# Mutating a nanobody against a Photobacterium EF-hand protein

The target is an EF-hand domain-containing protein from Photobacterium, possibly just one domain of it.

Target sequence: MAIYHDKFIEAKVVQQGKVSSGDIMGAFPLDLKRANEILKFYSVKNTGSIEYSDIEHLYKQTDSFRPLYHNCDPDEVIKAIGLLFK

Its site combines a helix end around Val14 with a stretch from Gln61 to Pro74 that is mostly loop. The binder is a 122-residue nanobody, with numbering sequential along each chain.

Starting nanobody: QVQLQESGGGLVQAGDSLRLSCTTSGSGLYNYAIGWFRQAPGEEREFGASISYGGRTNYADSVKGRFTISRDNAKNTVYLQMNSLKAEDTAVYYCAAREYGRTNRPEDYEYWGQGTQVTVSS

In silico complex, binder last:
């Protein structure tokens, strides 16, 4: 489960430079509290790669961003998650 | 496995604007940030600006506020809009690609274009 969450987070960050709890809730059948925990866990696990924006209320890619899962095509990741968790 | 080609250079007057293009091709473009560097005669390559695949930008202090980097992923093209050009902006401009987690130093960029000359007359 955590690997799908982490891959999704990275796909959104690579594709659009940011990721929100709304993105998580749109992709997975979970509530806001769990979505926030997932984002926080990723941010700690991959320290410095994303940071929370109090202005935009979401996580943004940093200059230090380094994905945990290299060579993952973001479109293919999002598509696969959509099929698994419709 | 990334190829880059710059275009749009030329001779302009101080105060003018110029837009450079960097057309990218190859596999795994989503793995790379694209940077613009410049090199004046007798000097080392100097970082100007970079943009991640998702649009995160970074600018050198010398160009901040005058240059804007942008990209169109549908066209695999990165742009450098240069406004309020000065004689000291005269250089060969290069686009280059680096993997994430690397710095904006030239040695961290793996793939390079051939360069395009920008000359700003006073």
């Amino acid at each position: 489960m955590a690997i799908y969450h982490d891959k999704f987070i990275e796909a959104k960050v690579v594709q659009q430079g940011k990721v929100s709890s709304g993105d998580i809730m749109g992709a997975f059948p979970l509530d806001l509290k769990r979505a926030n925990e997932i984002l926080k866990f990723y941010s700690v696990k991959n320290t410095g790669s994303i940071e929370y924006s109090d202005i935009e209320h979401l996580y943004k890619q940093t200059d230090s961003f380094r994905p945990l899962y290299h060579n993952c095509d973001p479109d293919e990741v999002i598509k696969a998650i959509g099929l698994l968790f419709k | 496995q990334v190829q880059l080609q710059e275009s749009g250079g030329g001779l302009v007057q101080a105060g003018d604007s110029l837009r450079l293009s960097c057309t990218t091709s190859g596999s795994g473009l989503y793995n790379y940030a694209i940077g613009w560097f410049r090199q004046a005669p007798g000097e080392e390559r100097e970082f100007g600006a970079s943009i991640s695949y998702g649009g995160r930008t970074n600018y050198a202090d010398s160009v901040k506020g005058r240059f804007t980097i942008s990209r169109d992923n549908a066209k695999n093209t990165v742009y450098l809009q240069m406004n309020s050009l000065k004689a000291e902006d005269t250089a060969v401009y290069y686009c280059a690609a680096r993997e994430y987690g690397r710095t904006n130093r030239p040695e961290d960029y793996e793939y390079w274009g051939q360069g395009t000359q920008v000359t700003v007359s006073s």

All structures and binding effects here are model predictions, not experimental findings. Each round mutates the working design, the best so far, and is compared with it.

## Round 1: G28A, N31Y, S52A, G54N

In the binder, Gly28 has no steady contact, Asn31 hydrogen-bonds to target Asn71, Ser52 to target Gln61, and Gly54 pairs backbones with target Val14. The variant is predicted to bind worse. It has no reliable pose, and any of the four mutations could be responsible.

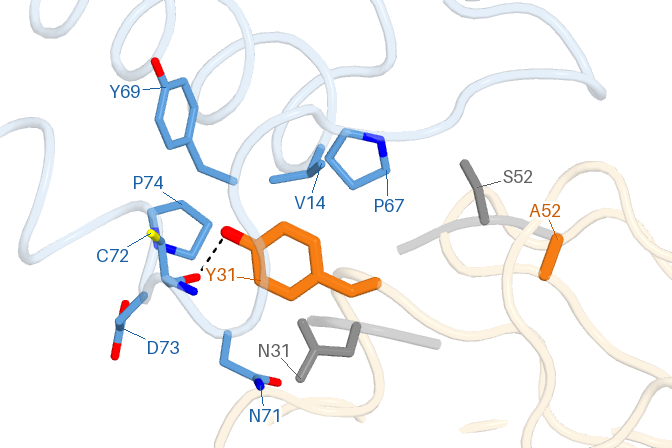
N31Y and S52A near target Val14 and Asn71, with old side chains gray, new ones orange and target residues blue. These views use one predicted model apiece and draw its polar contacts as dashes; the text counts only contacts that most of the models share.

## Round 2: G101E

Gly101, in the binder's CDR3, makes a backbone hydrogen bond with target Phe65. Glutamate is predicted to impair binding. The pose becomes uncertain, perhaps because this version of the loop accommodates a side chain poorly.

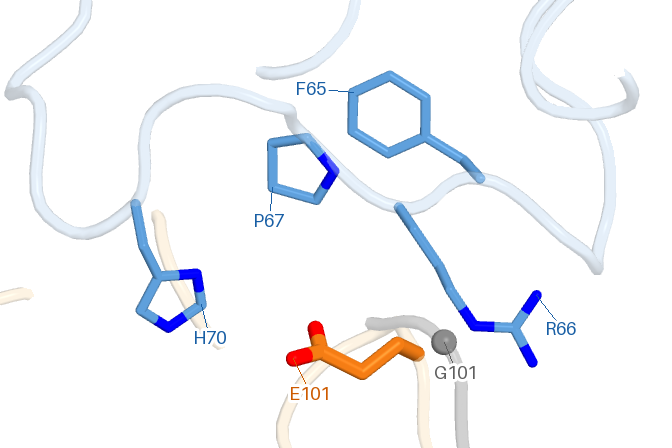
G101E with target Phe65, Arg66 and Pro67.

## Round 3: Y30E

The binder's Tyr30, in CDR1, lies against target Asn71, Cys72, Asp73 and Pro74. With glutamate, the design is predicted to bind worse. No dependable pose emerges; losing a broad ring and bringing negative charge near Asp73 are both plausible costs.

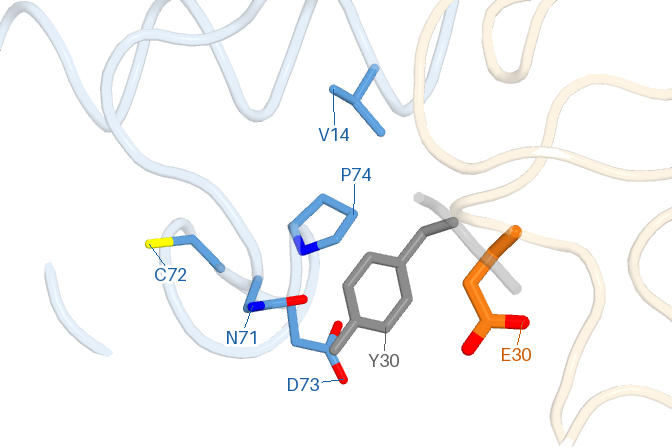
Y30E overlaid on the earlier pose, by target Asn71 to Pro74.

## Round 4: Y30P, Y53E, G54R, R56F

Alongside binder Tyr30 and Gly54, this changes Tyr53, which contacts target Val14 and Gln15, and Arg56, which hydrogen-bonds to the target's Gln61 backbone and salt-bridges its Asp63. The set is predicted to impair binding. Docking is unresolved, and the causes cannot be separated.

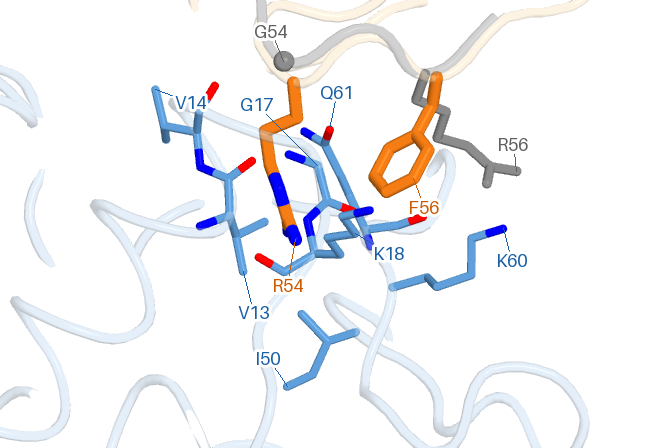
R56F and G54R overlaid on the earlier pose, near target Val14 and Gln61.

## Round 5: Y53K, E99A

Binder Tyr53 rests on target Val14 and Gln15, while binder Glu99 only grazes target His70. This pair is predicted to bind worse. Without a trustworthy pose, the contacts do not say why.

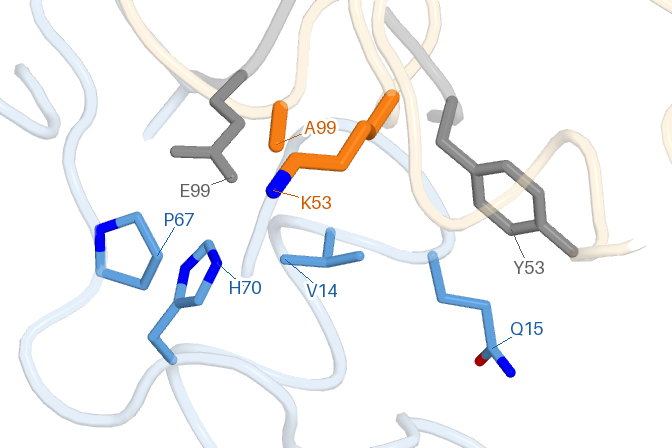
Y53K and E99A overlaid on the earlier pose, with target Val14, Gln15 and His70.

## Round 6: G54L

Gly54 brings the binder's CDR2 backbone within hydrogen-bonding distance of target Val14. Leucine is predicted to impair binding. The placement turns unreliable, suggesting that this close approach needs glycine's small size or backbone freedom.

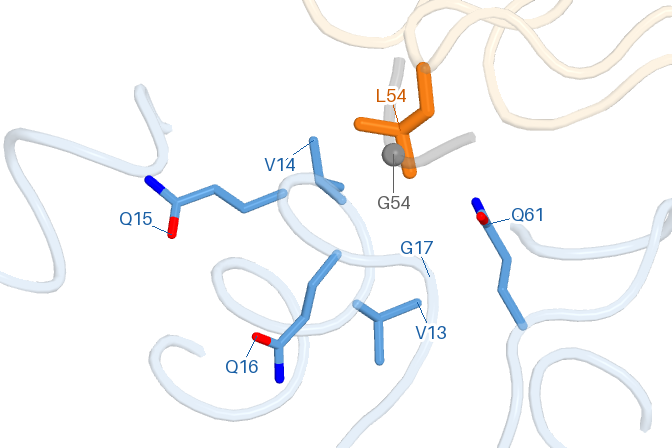
G54L against target Val13 to Gly17 and Gln61.

## Round 7: R102Y

The binder's Arg102 has no persistent target contact. Tyrosine is predicted to improve binding, and joins the working design.

Tyr102 leans against target Asp63 and forms a backbone hydrogen bond with it. Elsewhere, binder Arg56 gains packing against Asp63, binder Glu99 a salt bridge with target Arg66, and binder Tyr100 contact with target Pro67. The ring may help seat CDR3, and removing a positive charge could ease its approach to Arg66.

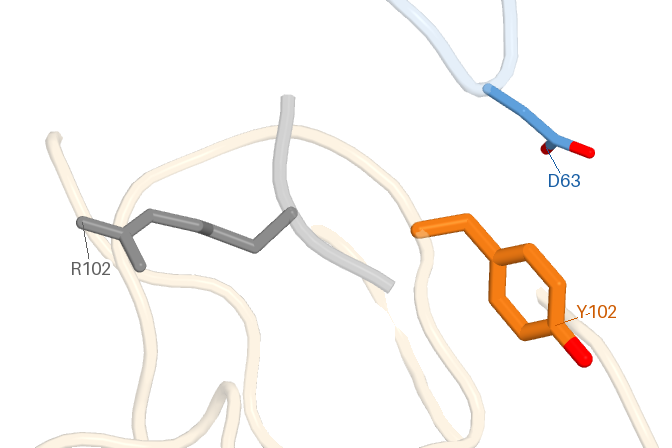
R102Y beside target Asp63, with the old binder overlaid on the new pose.

## Round 8: Y30H, R56Y

Binder Tyr30 covers target Asn71 to Pro74, and binder Arg56 runs along target Gln61 to Asp63. The variant is predicted to bind far worse. Its pose is uncertain; the smaller ring at 30 or the loss of the charge that pairs with Asp63 could contribute.

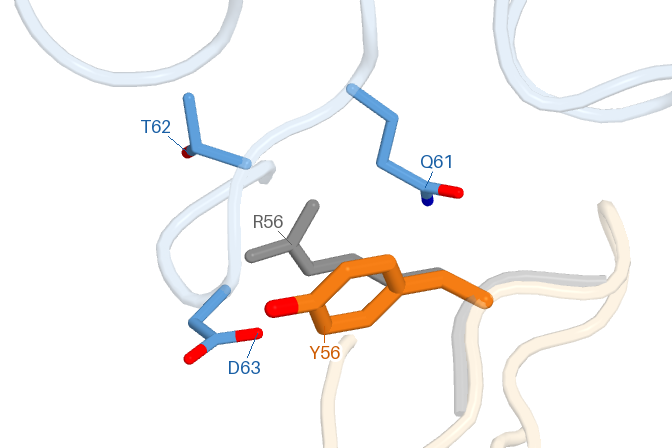
R56Y overlaid on the earlier pose, by target Gln61, Thr62 and Asp63.

## Round 9: G54R, Y102K

Binder Gly54 and Tyr102 make backbone hydrogen bonds with target Val14 and Asp63, respectively. Replacing both is predicted to impair binding severely. No convincing complex forms, possibly through crowding at 54 or the return of positive charge at 102.

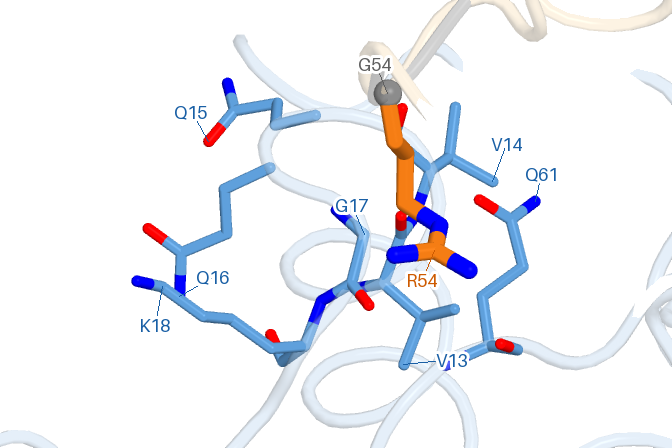
G54R overlaid on the earlier pose, near target Val13 to Lys18.

## Round 10: Y30T, G54S

Small polar residues replace binder Tyr30, against target Pro74, and binder Gly54, against target Val14. The result is predicted to bind much worse. Docking is ambiguous. Threonine offers less surface, and even serine may be too much at 54, though neither is tested alone.

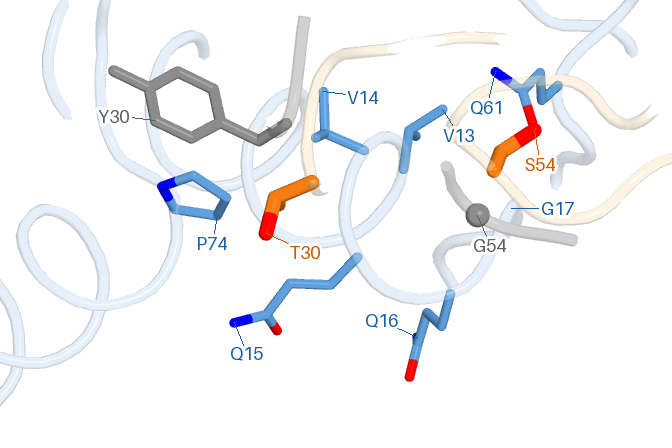
Y30T and G54S overlaid on the earlier pose, with target Val14 and Pro74.

## Round 11: Y30W, S52M

Binder Tyr30 spans target Asn71 to Pro74, and binder Ser52 hydrogen-bonds to target Gln61. The double mutant is predicted to bind far better and becomes the working design.

Trp30 keeps target Cys72, Asp73 and Pro74, reaches Val14, and hydrogen-bonds to the Cys72 backbone. Met52 trades the hydrogen bond for packing against Gln61. Added buried surface probably outweighs what the binder gives up: Asn31's hydrogen bond, Arg56's packing against Gln61 and Glu99's salt bridge. Neither mutation can take sole credit.

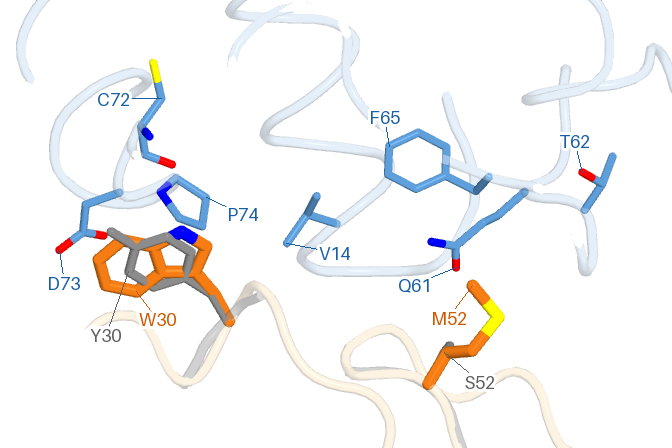
Y30W and S52M with target Val14, Gln61 and Cys72 to Pro74.

## Round 12: Y53H, G54D, N58S, Y102K

Binder Tyr53 and Gly54 meet target Val14, while binder Asn58 and Tyr102 hydrogen-bond to target Asp63. These mutations are predicted to impair binding greatly. No clear pose remains, perhaps because both anchoring points are disturbed together.

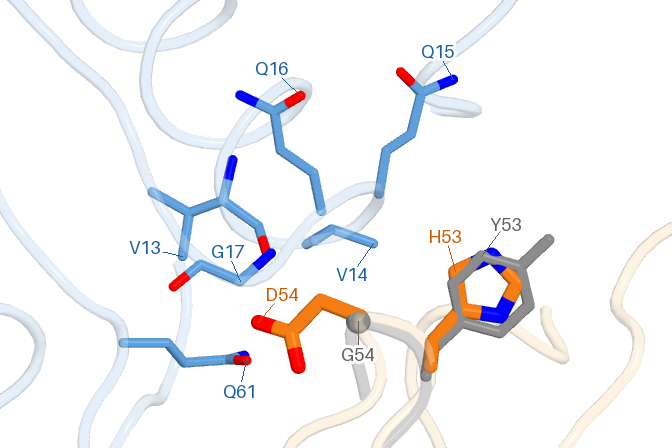
G54D and Y53H overlaid on the earlier pose, by target Val14 and Gln15.

## Round 13: W30L, Y100Q, G101W, Y102K

Binder Trp30 bridges target Val14 and Pro74. In CDR3, Tyr100 contacts target Arg66 and Pro67, Gly101 brushes target Asp63 and Phe65, and Tyr102 meets Asp63. The variant is predicted to bind far worse. It cannot be placed reliably, and removing three aromatic side chains is a plausible cause.

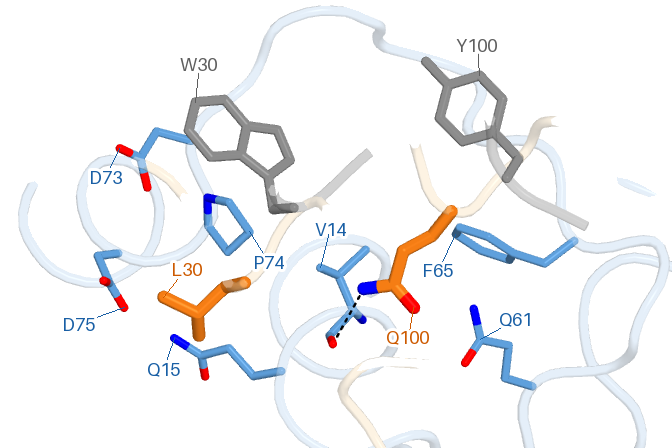
W30L and Y100Q with target Val14, Phe65 and Pro74.

## Round 14: R56K

Binder Arg56 hydrogen-bonds to the target's Gln61 backbone, contacts its Thr62 and Asp63, and salt-bridges the latter. Lysine is predicted to impair binding.

Lys56 retains the salt bridge and the Thr62 contact but loses the hydrogen bond and the packing against Asp63. Arginine's broad guanidinium group probably serves several partners more easily than lysine's single amine can.

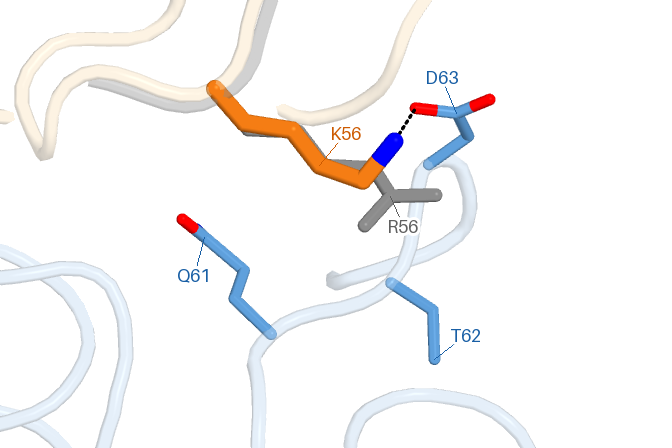
R56K beside target Gln61, Thr62 and Asp63.

## Round 15: W30Y, Y53S, R56K, G101E

In the binder, Trp30 touches target Val14 and Cys72 to Pro74, Tyr53 lies on target Val14 and Gln15, Arg56 engages target Gln61 to Asp63, and Gly101 skims target Asp63 and Phe65. The combination is predicted to bind better, and all four mutations carry forward.

Tyr30 again covers target Asn71 to Pro74, Ser53 makes only glancing contacts, and Lys56 keeps the Asp63 salt bridge. Glu101 contacts target Ser64 and salt-bridges target Arg66. Binder Asn31 regains its hydrogen bond, and binder Met52 extends to target Thr62 and Asp63.

G101E and R56K were each predicted to impair binding alone, so context evidently matters. The CDR3 changes since round 2 may let glutamate reach Arg66, but no single mutation is isolated here.

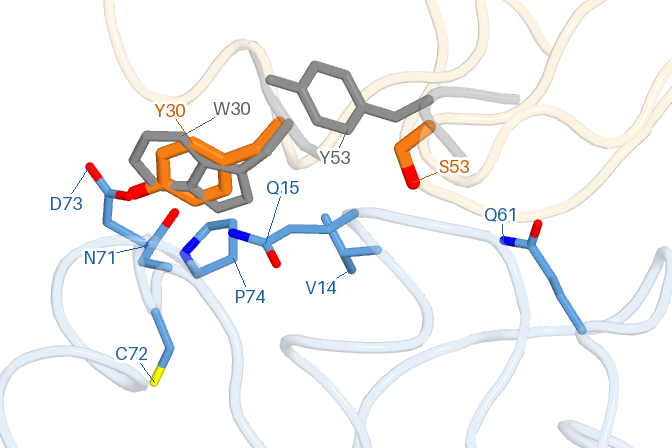
W30Y and Y53S with target Val14, Gln61 and Asn71 to Pro74.

## Round 16: S53L, E99L

Binder Ser53 lightly touches target Val14 and Gln61; binder Glu99 now salt-bridges target Arg66 and hydrogen-bonds to target His70. With two leucines, the design is predicted to bind much worse. The pose is unresolved, but leucine cannot supply Glu99's polar interactions, which may explain the drop.

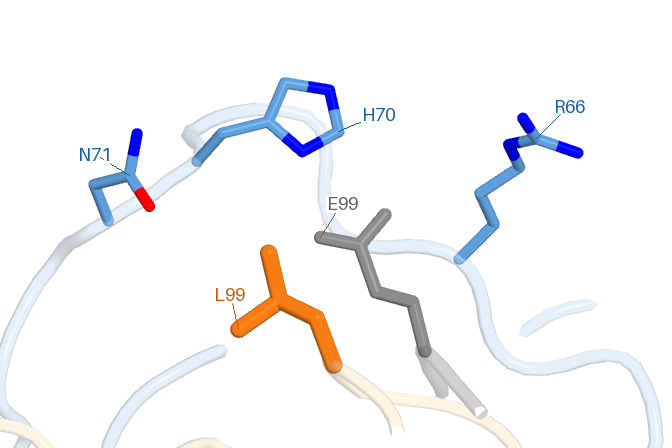
E99L near target Arg66, His70 and Asn71.

## Round 17: Y30F, G55T, Y100R, Y102F

Binder Tyr30 covers target Asn71 to Pro74, Gly55 grazes target Gln61, Tyr100 contacts target Arg66 and Pro67 and hydrogen-bonds to target His70, and Tyr102 meets target Asp63. The set is predicted to impair binding sharply. No reliable pose results. Arginine facing Arg66 is one suspect, so the phenylalanines cannot be judged separately.

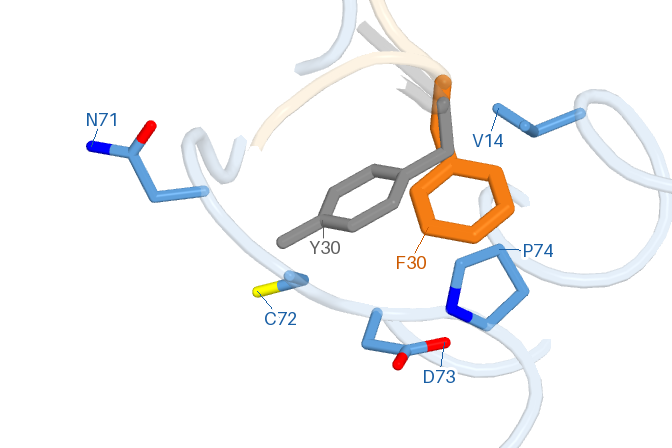
Y30F with target Val14 and Asn71 to Pro74.

## Round 18: G54I

Binder Gly54 now makes backbone hydrogen bonds with target Val14 and Gly17. The isoleucine variant is predicted to bind far worse. Its placement is uncertain, and, as with leucine, the side chain probably prevents the close backbone approach.

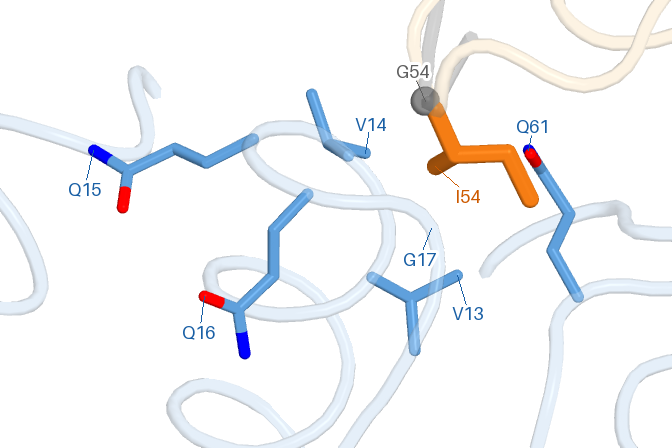
G54I overlaid on the earlier pose, against target Val13 to Gly17.

## The final design

The best design comes from round 15 and differs from the start by S52M, Y53S, R56K, G101E and R102Y. It is predicted to bind far better than the starting nanobody, with a confidently modelled interface.

Final sequence: QVQLQESGGGLVQAGDSLRLSCTTSGSGLYNYAIGWFRQAPGEEREFGASIMSGGKTNYADSVKGRFTISRDNAKNTVYLQMNSLKAEDTAVYYCAAREYEYTNRPEDYEYWGQGTQVTVSS

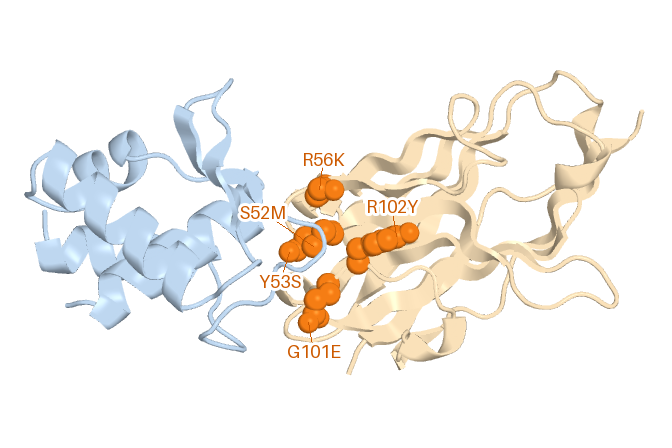
The final complex, target pale blue and binder pale orange, with side chains that differ from the start as orange spheres.

## What this target wants

The predictions favor glycine at binder position 54, pairing backbones with target Val14 and Gly17. They also favor tyrosine or tryptophan at binder 30, over target Cys72 to Pro74, with Asn31 available to hydrogen-bond to target Asn71.

Along target Gln61 to Asp63, the preferred binder offers methionine at 52, a positive charge at 56, asparagine at 58 and tyrosine at 102, the last being the only predicted gain isolated by a single mutation. Facing target Arg66 to His70, it offers Glu99, Tyr100 and, in the final context, Glu101. Binder 53 can be small in that context.

The predictions argue against any tested replacement of binder Gly54, especially a bulky one, and against an acid at 30. Stripping CDR3 of its aromatic or acidic residues also looks unfavorable, although that evidence comes only from combined mutations.